# A nanobody on a fimbrial-type adhesion domain

The surface this nanobody covers is made mostly of loops, with neighbouring strands contributing an isoleucine and a valine. It belongs to a fimbrial-type adhesion domain-containing protein. All structures and binding effects described here are computed, and none has been measured.

Target sequence: MKIRHKKLLILTLLCWNVFSADSVTMGVTGNIVASPCIFNGGNSNLDVNLGDIQATNMATPGSSSDPVPFNLLFTNCPAGTRSVTASFIGTPDPLAGPDYYLNSGTATNVAVAMSEAGSGVLKGTGSSITHNIAADRTATLAMQASVKSVSGGATPGSVSAVVVMTLQYN

Starting nanobody: QVQLQESGGGLVQPGGSLRLSCAASGSISSIYSMGWYRQVPGKERELVATILNSGLTKFADSARGRFTISRGNAKNTVYLQMNNLKPEDTAVYYCWSLLLADGPEQTWGQGTQVTVSS

In silico complex, binder last:
């Protein structure tokens, strides 16, 4: 019988506004295939704070907030581990599409985007990234998060999304 | 392990209504969200509606104003009320769920056929 060791890591994207602030925790879980690295210094919760975003900057259809960078940091990778694959699962936004995550907060007409930094490639539900382990036995996946308003007319409120990350080591 | 069972599909005339049901069984305590997708043969599945454990709901633009999504009292059942049905709503409808437990689990139902024709 195969035993799967799953650890729930919740990545929460926190957006502050004039009226309220919430904490967002990204969920990260892993299947052990090869010997694992240490993710996020051993902390299973990675919170990304989007800061305050002016509703007027989200008024026009297709508006996006300025991206907030963050890293998925892997350290102390055993010598037999050559790469890490991060797979992302969350609730997609039906209007913006599966490249975007549904906002569980109170702001309306917004969705949450997560993407690779630099390239801007969206990492919606079902997407993945594979990254090689460096000689110093680390890997850094450079990411960014932002808010998207397909319809425009975003209303003030909180922005929150849960993204569960599954890790596989090769 | 969660299994999803859809019911309530069938044949209906344009303008009619159907109510789809999705019952979850197994390790259901950690269900975070559920939703409905649909698929027309030869096309990719598309998301129709989502409901979170908080009760927050959202809809694709094609469903907005005509469909509603709700949860039963036991929170292991999700309903999609489909009103003012159109021929373009003809598809196989799939229930989907996301669980947050000891690891991510998403599951799909087997699908239920909805046919809207005169």
């Amino acid at each position: 019988m195969k035993i799967r060791h799953k650890k729930l890591l919740i990545l929460t994207l926190l957006c502050w506004n004039v009226f309220s602030a919430d904490s967002v925790t990204m969920g990260v879980t892993g299947n052990i295939v090869a010997s694992p690295c240490i993710f996020n210094g051993g902390n299973s919760n990675l919170d990304v704070n989007l800061g305050d975003i002016q509703a007027t900057n989200m008024a026009t259809p297709g508006s996006s907030s300025d991206p907030v960078p963050f890293n998925l940091l892997f350290t102390n990778c055993p010598a037999g581990t050559r790469s890490v694959t991060a797979s992302f699962i969350g609730t997609p936004d039906p209007l913006a599409g599966p490249d975007y995550y549904l906002n569980s907060g109170t702001a309306t007409n917004v969705a949450v985007a997560m993407s690779e930094a630099g390239s801007g490639v969206l990492k919606g539900t079902g997407s993945s990234i594979t990254h090689n382990i460096a000689a110093d036995r680390t890997a850094t996946l450079a990411m960014q998060a932002s808010v998207k308003s397909v319809s425009g007319g975003a209303t003030p409120g909180s922005v929150s999304a849960v993204v569960v990350m599954t890790l596989q080591y090769n | 392990q969660v299994q999803l069972q859809e019911s309530g599909g069938g044949l209906v005339q344009p303008g009619g209504s159907l109510r789809l049901s999705c019952a979850a069984s197994g390790s259901i305590s950690s269900i975070y969200s559920m939703g409905w997708y649909r698929q027309v043969p030869g096309k990719e599945r598309e998301l129709v509606a989502t409901i979170l454990n908080s009760g927050l709901t959202k809809f694709a633009d094609s469903a907005r104003g005509r469909f509603t999504i709700s949860r039963g009292n036991a929170k292991n059942t999700v309903y999609l009320q489909m009103n003012n049905l159109k021929p373009e709503d003809t598809a196989v409808y799939y229930c989907w769920s996301l669980l947050l437990a000891d690891g991510p689990e998403q599951t799909w139902g087997q699908g239920t056929q909805v046919t809207v024709s005169s």

Numbering runs sequentially along each chain, without an antibody numbering scheme. Every mutation is in the nanobody, and each variant is compared with the incumbent, the best design up to that point.

## CDR2 and the target's Leu102–Ser104 loop

Problem: What does Leu56Lys do in CDR2?

Solution: It is predicted to be damaging. Leu56 rests against the target's Ser104, whereas the lysine variant has no reliable binding pose. A flexible, charged side chain may be a poor substitute for a nonpolar cover over this loop.

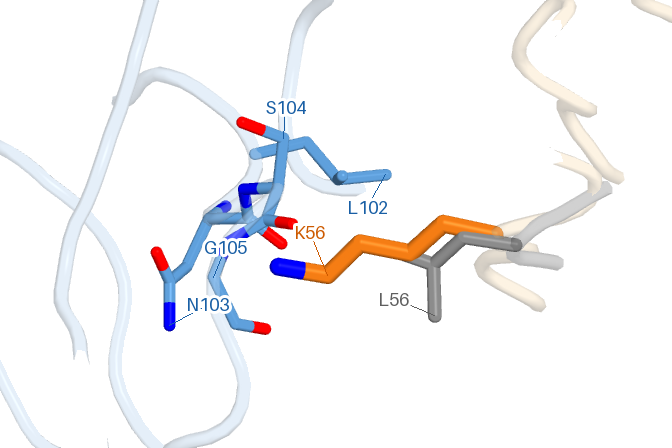
Leu56Lys is overlaid on the earlier pose near target Leu102 to Gly105, with the old side chain gray, the new one orange and target residues blue. In every panel, a dashed line is a polar contact in that particular model; the discussion ignores those that don't recur across predictions.

Problem: How does Leu52Ile, also in CDR2, fare?

Solution: The mutation is predicted to be severely damaging. Leu52 lies against the target's Leu102 and Ser104, and with isoleucine no convincing complex forms. Isoleucine is equally hydrophobic but branches nearer the backbone, which may matter in this particular background.

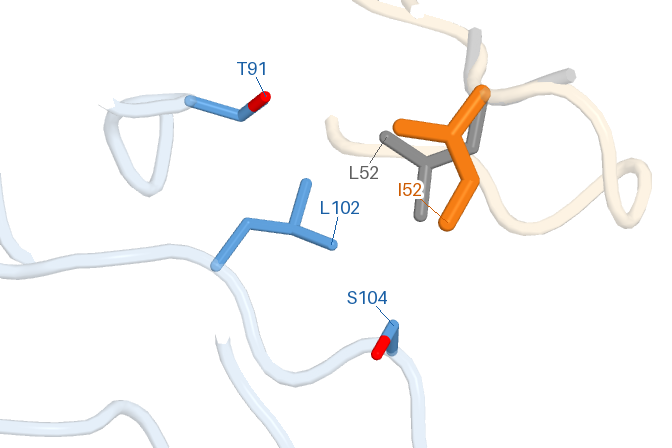
Leu52Ile is overlaid on the earlier pose beside target Thr91, Leu102 and Ser104.

## CDR1, CDR3 and the target's strands

Problem: What follows from Leu100Met in CDR3?

Solution: This variant is predicted to be damaging. Leu100 sits on the target's Val162 and Val164, but the methionine variant cannot be placed with confidence. The valines probably suit a compact, branched partner better than a longer, more mobile one.

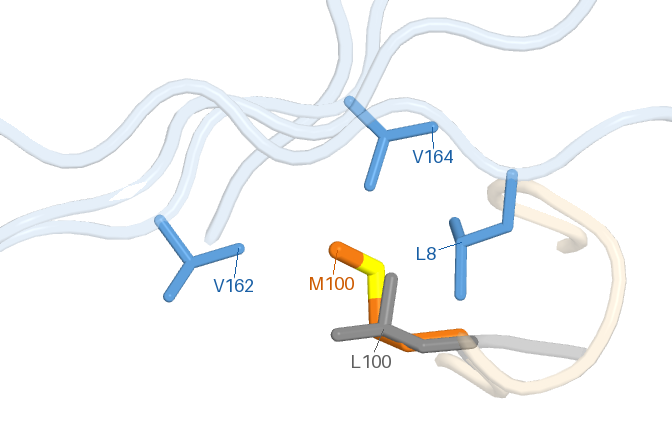
Leu100Met is overlaid on the earlier pose near target Leu8, Val162 and Val164.

Problem: What is the effect of Tyr32Arg in CDR1?

Solution: It is predicted to be highly damaging. The tyrosine covers the target's Val162, and arginine leaves the binding mode uncertain. Valine offers nothing to a charge, so losing the aromatic face is a plausible cause.

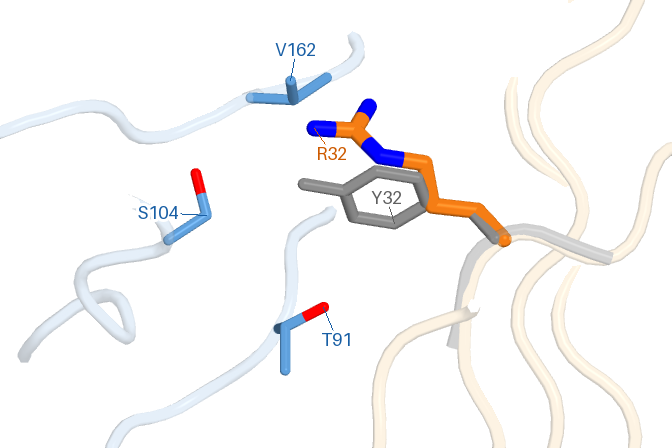
Tyr32Arg is overlaid on the earlier pose near target Thr91, Ser104 and Val162.

Problem: How does CDR3 respond to Pro104Leu?

Solution: The exchange is predicted to be damaging. Pro104 only grazes the target's Lys6, yet the leucine variant lacks a dependable pose. So small a contact explains little; proline's rigid ring may instead help shape CDR3.

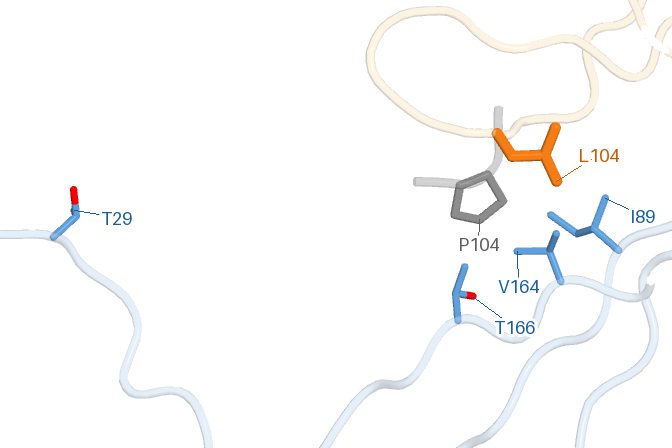
Pro104Leu is shown with target Thr29, Ile89, Val164 and Thr166.

Problem: What does Ala101Gly do in the same loop?

Solution: It is predicted to be advantageous, and the variant becomes the incumbent. Ala101 brushes the target's Leu8, while glycine makes no lasting contact. The contacts do not explain the gain, though extra backbone freedom might help CDR3 settle.

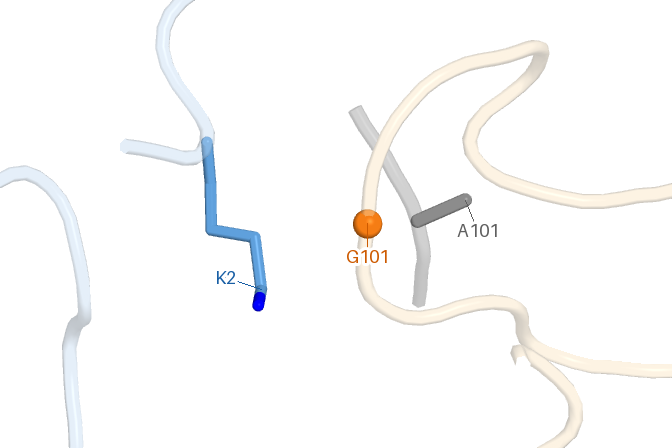
Ala101Gly is shown with target Lys2.

Problem: How do Trp96His and Leu98Trp fare together in CDR3?

Solution: The pair is predicted to be severely damaging. Trp96 lightly touches the target's Gly90, Thr91 and Pro92, and Leu98 lies on Ile89 and Gly90. The variant has no trustworthy pose. Tryptophan could crowd position 98, or histidine could leave a gap at 96; the effects cannot be separated.

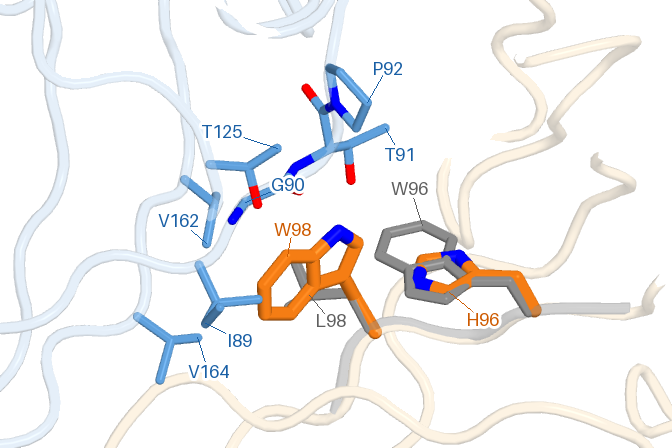
Trp96His and Leu98Trp are overlaid on the earlier pose near target Ile89 to Pro92, Val162 and Val164.

Problem: What comes of Gly103Thr in CDR3?

Solution: This mutation is predicted to be advantageous and joins Ala101Gly in the new incumbent. Neither glycine nor threonine holds a contact with the target. Elsewhere, the nanobody's Pro104 replaces Glu105 against target Val164, and its Ala60 reaches target Pro94. Threonine may act indirectly, restricting the loop so that a nonpolar ring meets the valine.

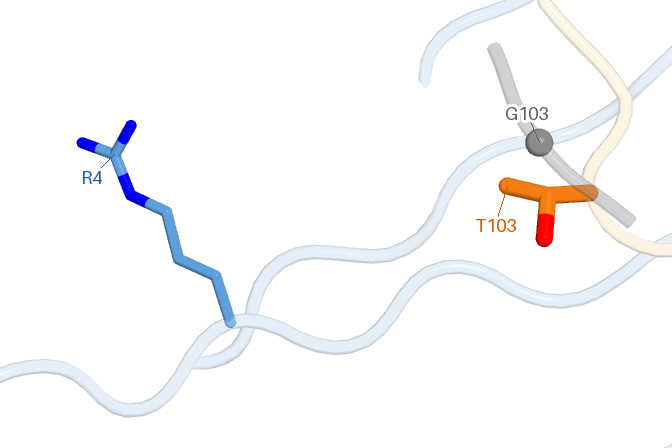
Gly103Thr is shown with target Arg4.

## The CDRs along the target's loops and strands

Problem: What does Leu56Lys do in CDR2 of this incumbent?

Solution: Here it is predicted to be strongly damaging. The nanobody adopts a different pose, in which Lys56 lies against the target's Leu95 and hydrogen-bonds to Asn109, replacing leucine's contact with Ser104. A new hydrogen bond need not compensate for a rearranged interface.

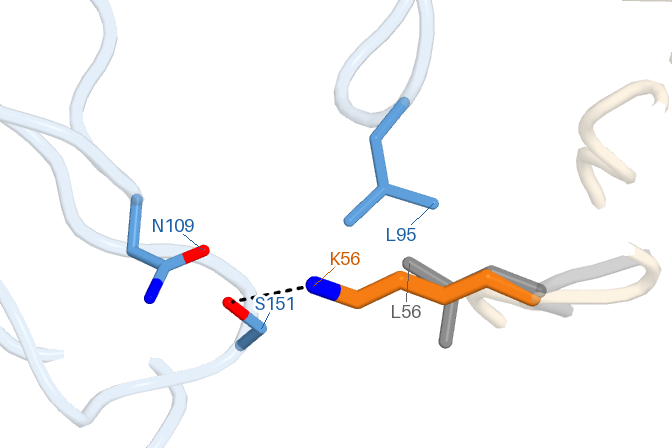
Leu56Lys is shown near target Leu95, Asn109 and Ser151, with the old binder overlaid on the new pose.

Problem: What happens with Tyr32Asp in CDR1 plus Gln106Gly in CDR3?

Solution: Together they are predicted to be highly damaging. Tyr32 and Gln106 rest on the target's Val162 and Ile89, respectively. In the variant's altered pose, Asp32 merely skims target Pro94, and Gly106 skims Pro98 and Thr125. Both mutations remove packing surface, so either could be responsible.

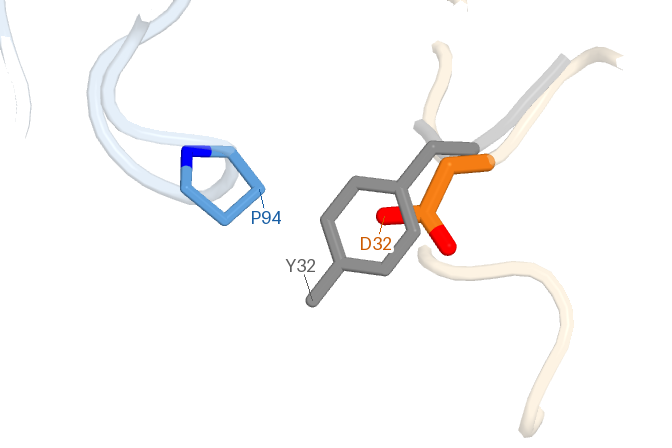
Tyr32Asp is shown near target Pro94, with the old binder overlaid on the new pose.

Problem: How does Phe59Leu in CDR2 compare?

Solution: It is predicted to be tolerated, with essentially no change, so the incumbent stays. Both side chains only brush the target's Pro94 and Leu95. The pose shifts, adding packing of nanobody Leu56 on target Leu102 and nanobody Lys58 on target Asp93, without net benefit. The aromatic ring seems dispensable at this edge.

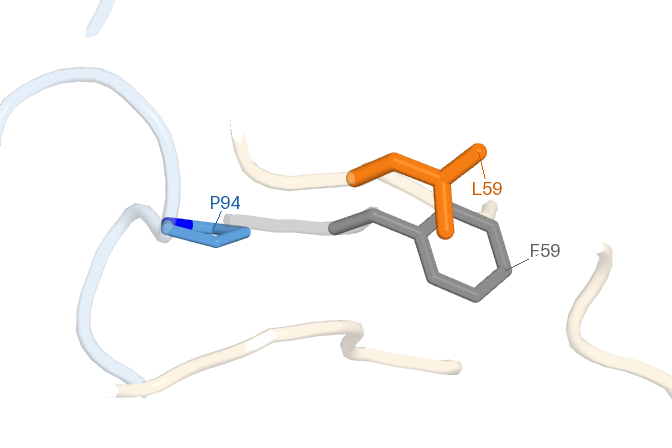
Phe59Leu is shown beside target Pro94.

Problem: What results from Leu56Glu in CDR2 with Leu98Thr in CDR3?

Solution: The combination is predicted to be severely damaging. Leu56 covers the target's Ser104 and Leu98 covers Ile89 and Gly90, while the variant finds no credible pose. Making both sites more polar probably weakens their packing, though neither mutation can be blamed individually.

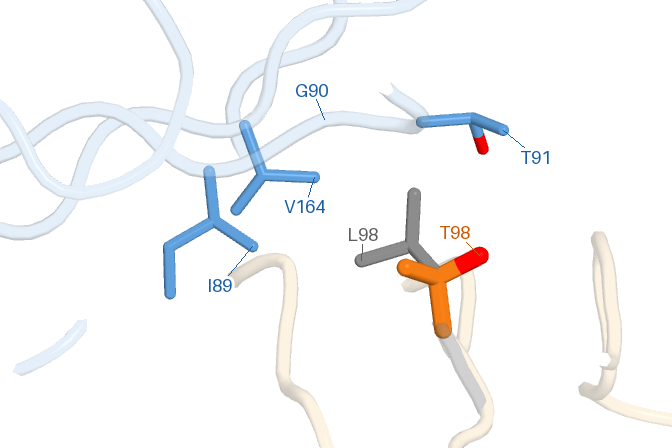
Leu98Thr is overlaid on the earlier pose near target Ile89, Gly90, Thr91 and Val164.

## Around the target's Thr91

Problem: What is the effect of Ser33Thr in CDR1?

Solution: The mutation is predicted to be damaging. Ser33 both hydrogen-bonds to the target's Thr91 and fits against it. Threonine keeps the bond but loses the packing as the pose shifts, suggesting little room for its extra methyl group.

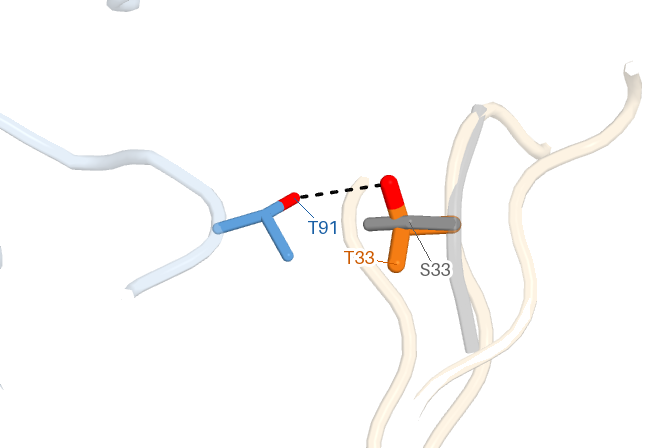
Ser33Thr is shown beside target Thr91.

Problem: How do Leu52Ile in CDR2 and Leu99Arg in CDR3 fare together?

Solution: They are predicted to be advantageous, and both pass into the new incumbent. Leu52 by now touches the target's Thr91, Leu102 and Ser104; isoleucine keeps only the latter two. Position 99 has no persistent target contact as leucine or arginine, so the contacts leave the gain unexplained. Leu52Ile alone does badly in the starting design, but CDR3 has since changed, so Arg99 cannot be given sole credit.

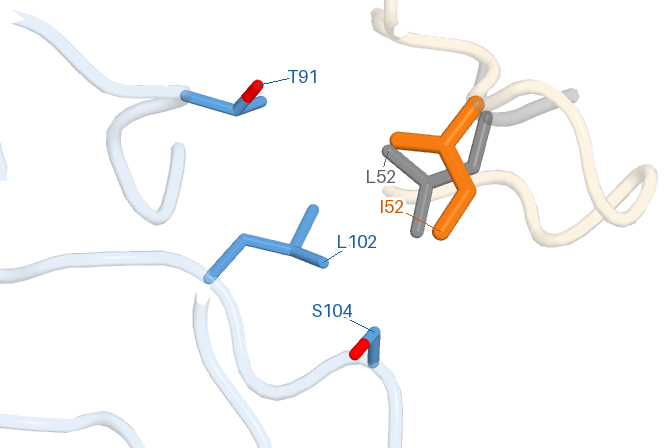
Leu52Ile is shown with target Thr91, Leu102 and Ser104.

Problem: What does Ser33Thr in CDR1 do alongside Leu98Tyr in CDR3?

Solution: This pair is predicted to be highly damaging. The incumbent has Ser33 bonded to the target's Thr91 and Leu98 against Gly90, but the variant yields no reliable complex. Ser33Thr is unfavorable alone in an earlier background, and tyrosine may add crowding, although its share is unknown.

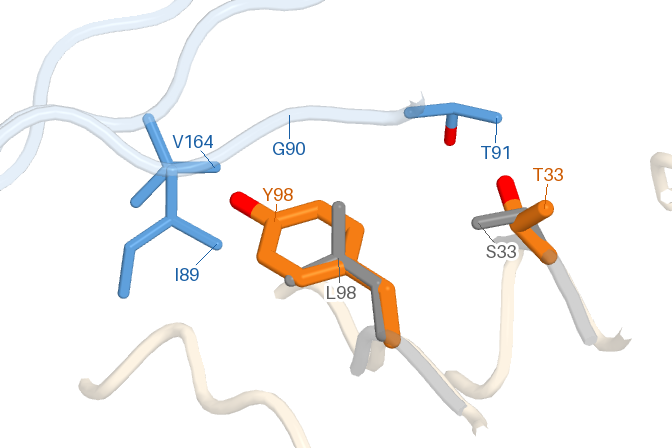
Ser33Thr and Leu98Tyr are overlaid on the earlier pose near target Ile89, Gly90, Thr91 and Val164.

## The whole interface

The best design carries Leu52Ile, Leu99Arg, Ala101Gly and Gly103Thr. It is predicted to bind far better than the starting nanobody, and its interface is modelled with confidence.

Final nanobody: QVQLQESGGGLVQPGGSLRLSCAASGSISSIYSMGWYRQVPGKERELVATIINSGLTKFADSARGRFTISRGNAKNTVYLQMNNLKPEDTAVYYCWSLRLGDTPEQTWGQGTQVTVSS

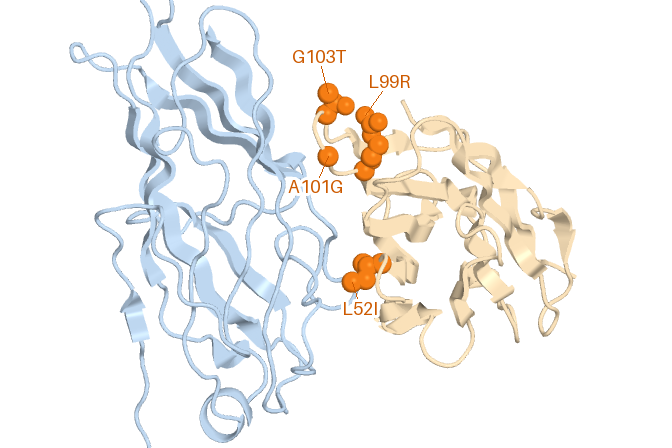
The final complex shows the target in pale blue and the binder in pale orange, with side chains that differ from the start as orange spheres.

The predictions favor close, largely nonpolar packing around a small polar anchor: nanobody Ser33, hydrogen-bonded to target Thr91, with Trp96 alongside. They favor aromatic Tyr32 and branched Leu100 on target Val162, rigid Pro104 on Val164, Leu98 on Gly90 and Gln106 on Ile89. The evidence for positions 96, 98 and 106 comes only from paired mutations.

The target's Leu102 and Ser104 take a branched hydrophobic residue at nanobody position 52, with leucine or isoleucine preferred according to context. The nanobody's Leu47, Thr50, Lys58 and Asp61 cover the target's Pro92, Pro94 and Leu95, but their replacement is untested.

The predictions argue against charge at nanobody positions 32 and 56, extra bulk at 33, methionine at 100, leucine at 104 and, less certainly, aromatic or polar residues at 98. They favor keeping the main contacts while tuning CDR3 positions that make no steady contact themselves, as with Gly101 and Thr103.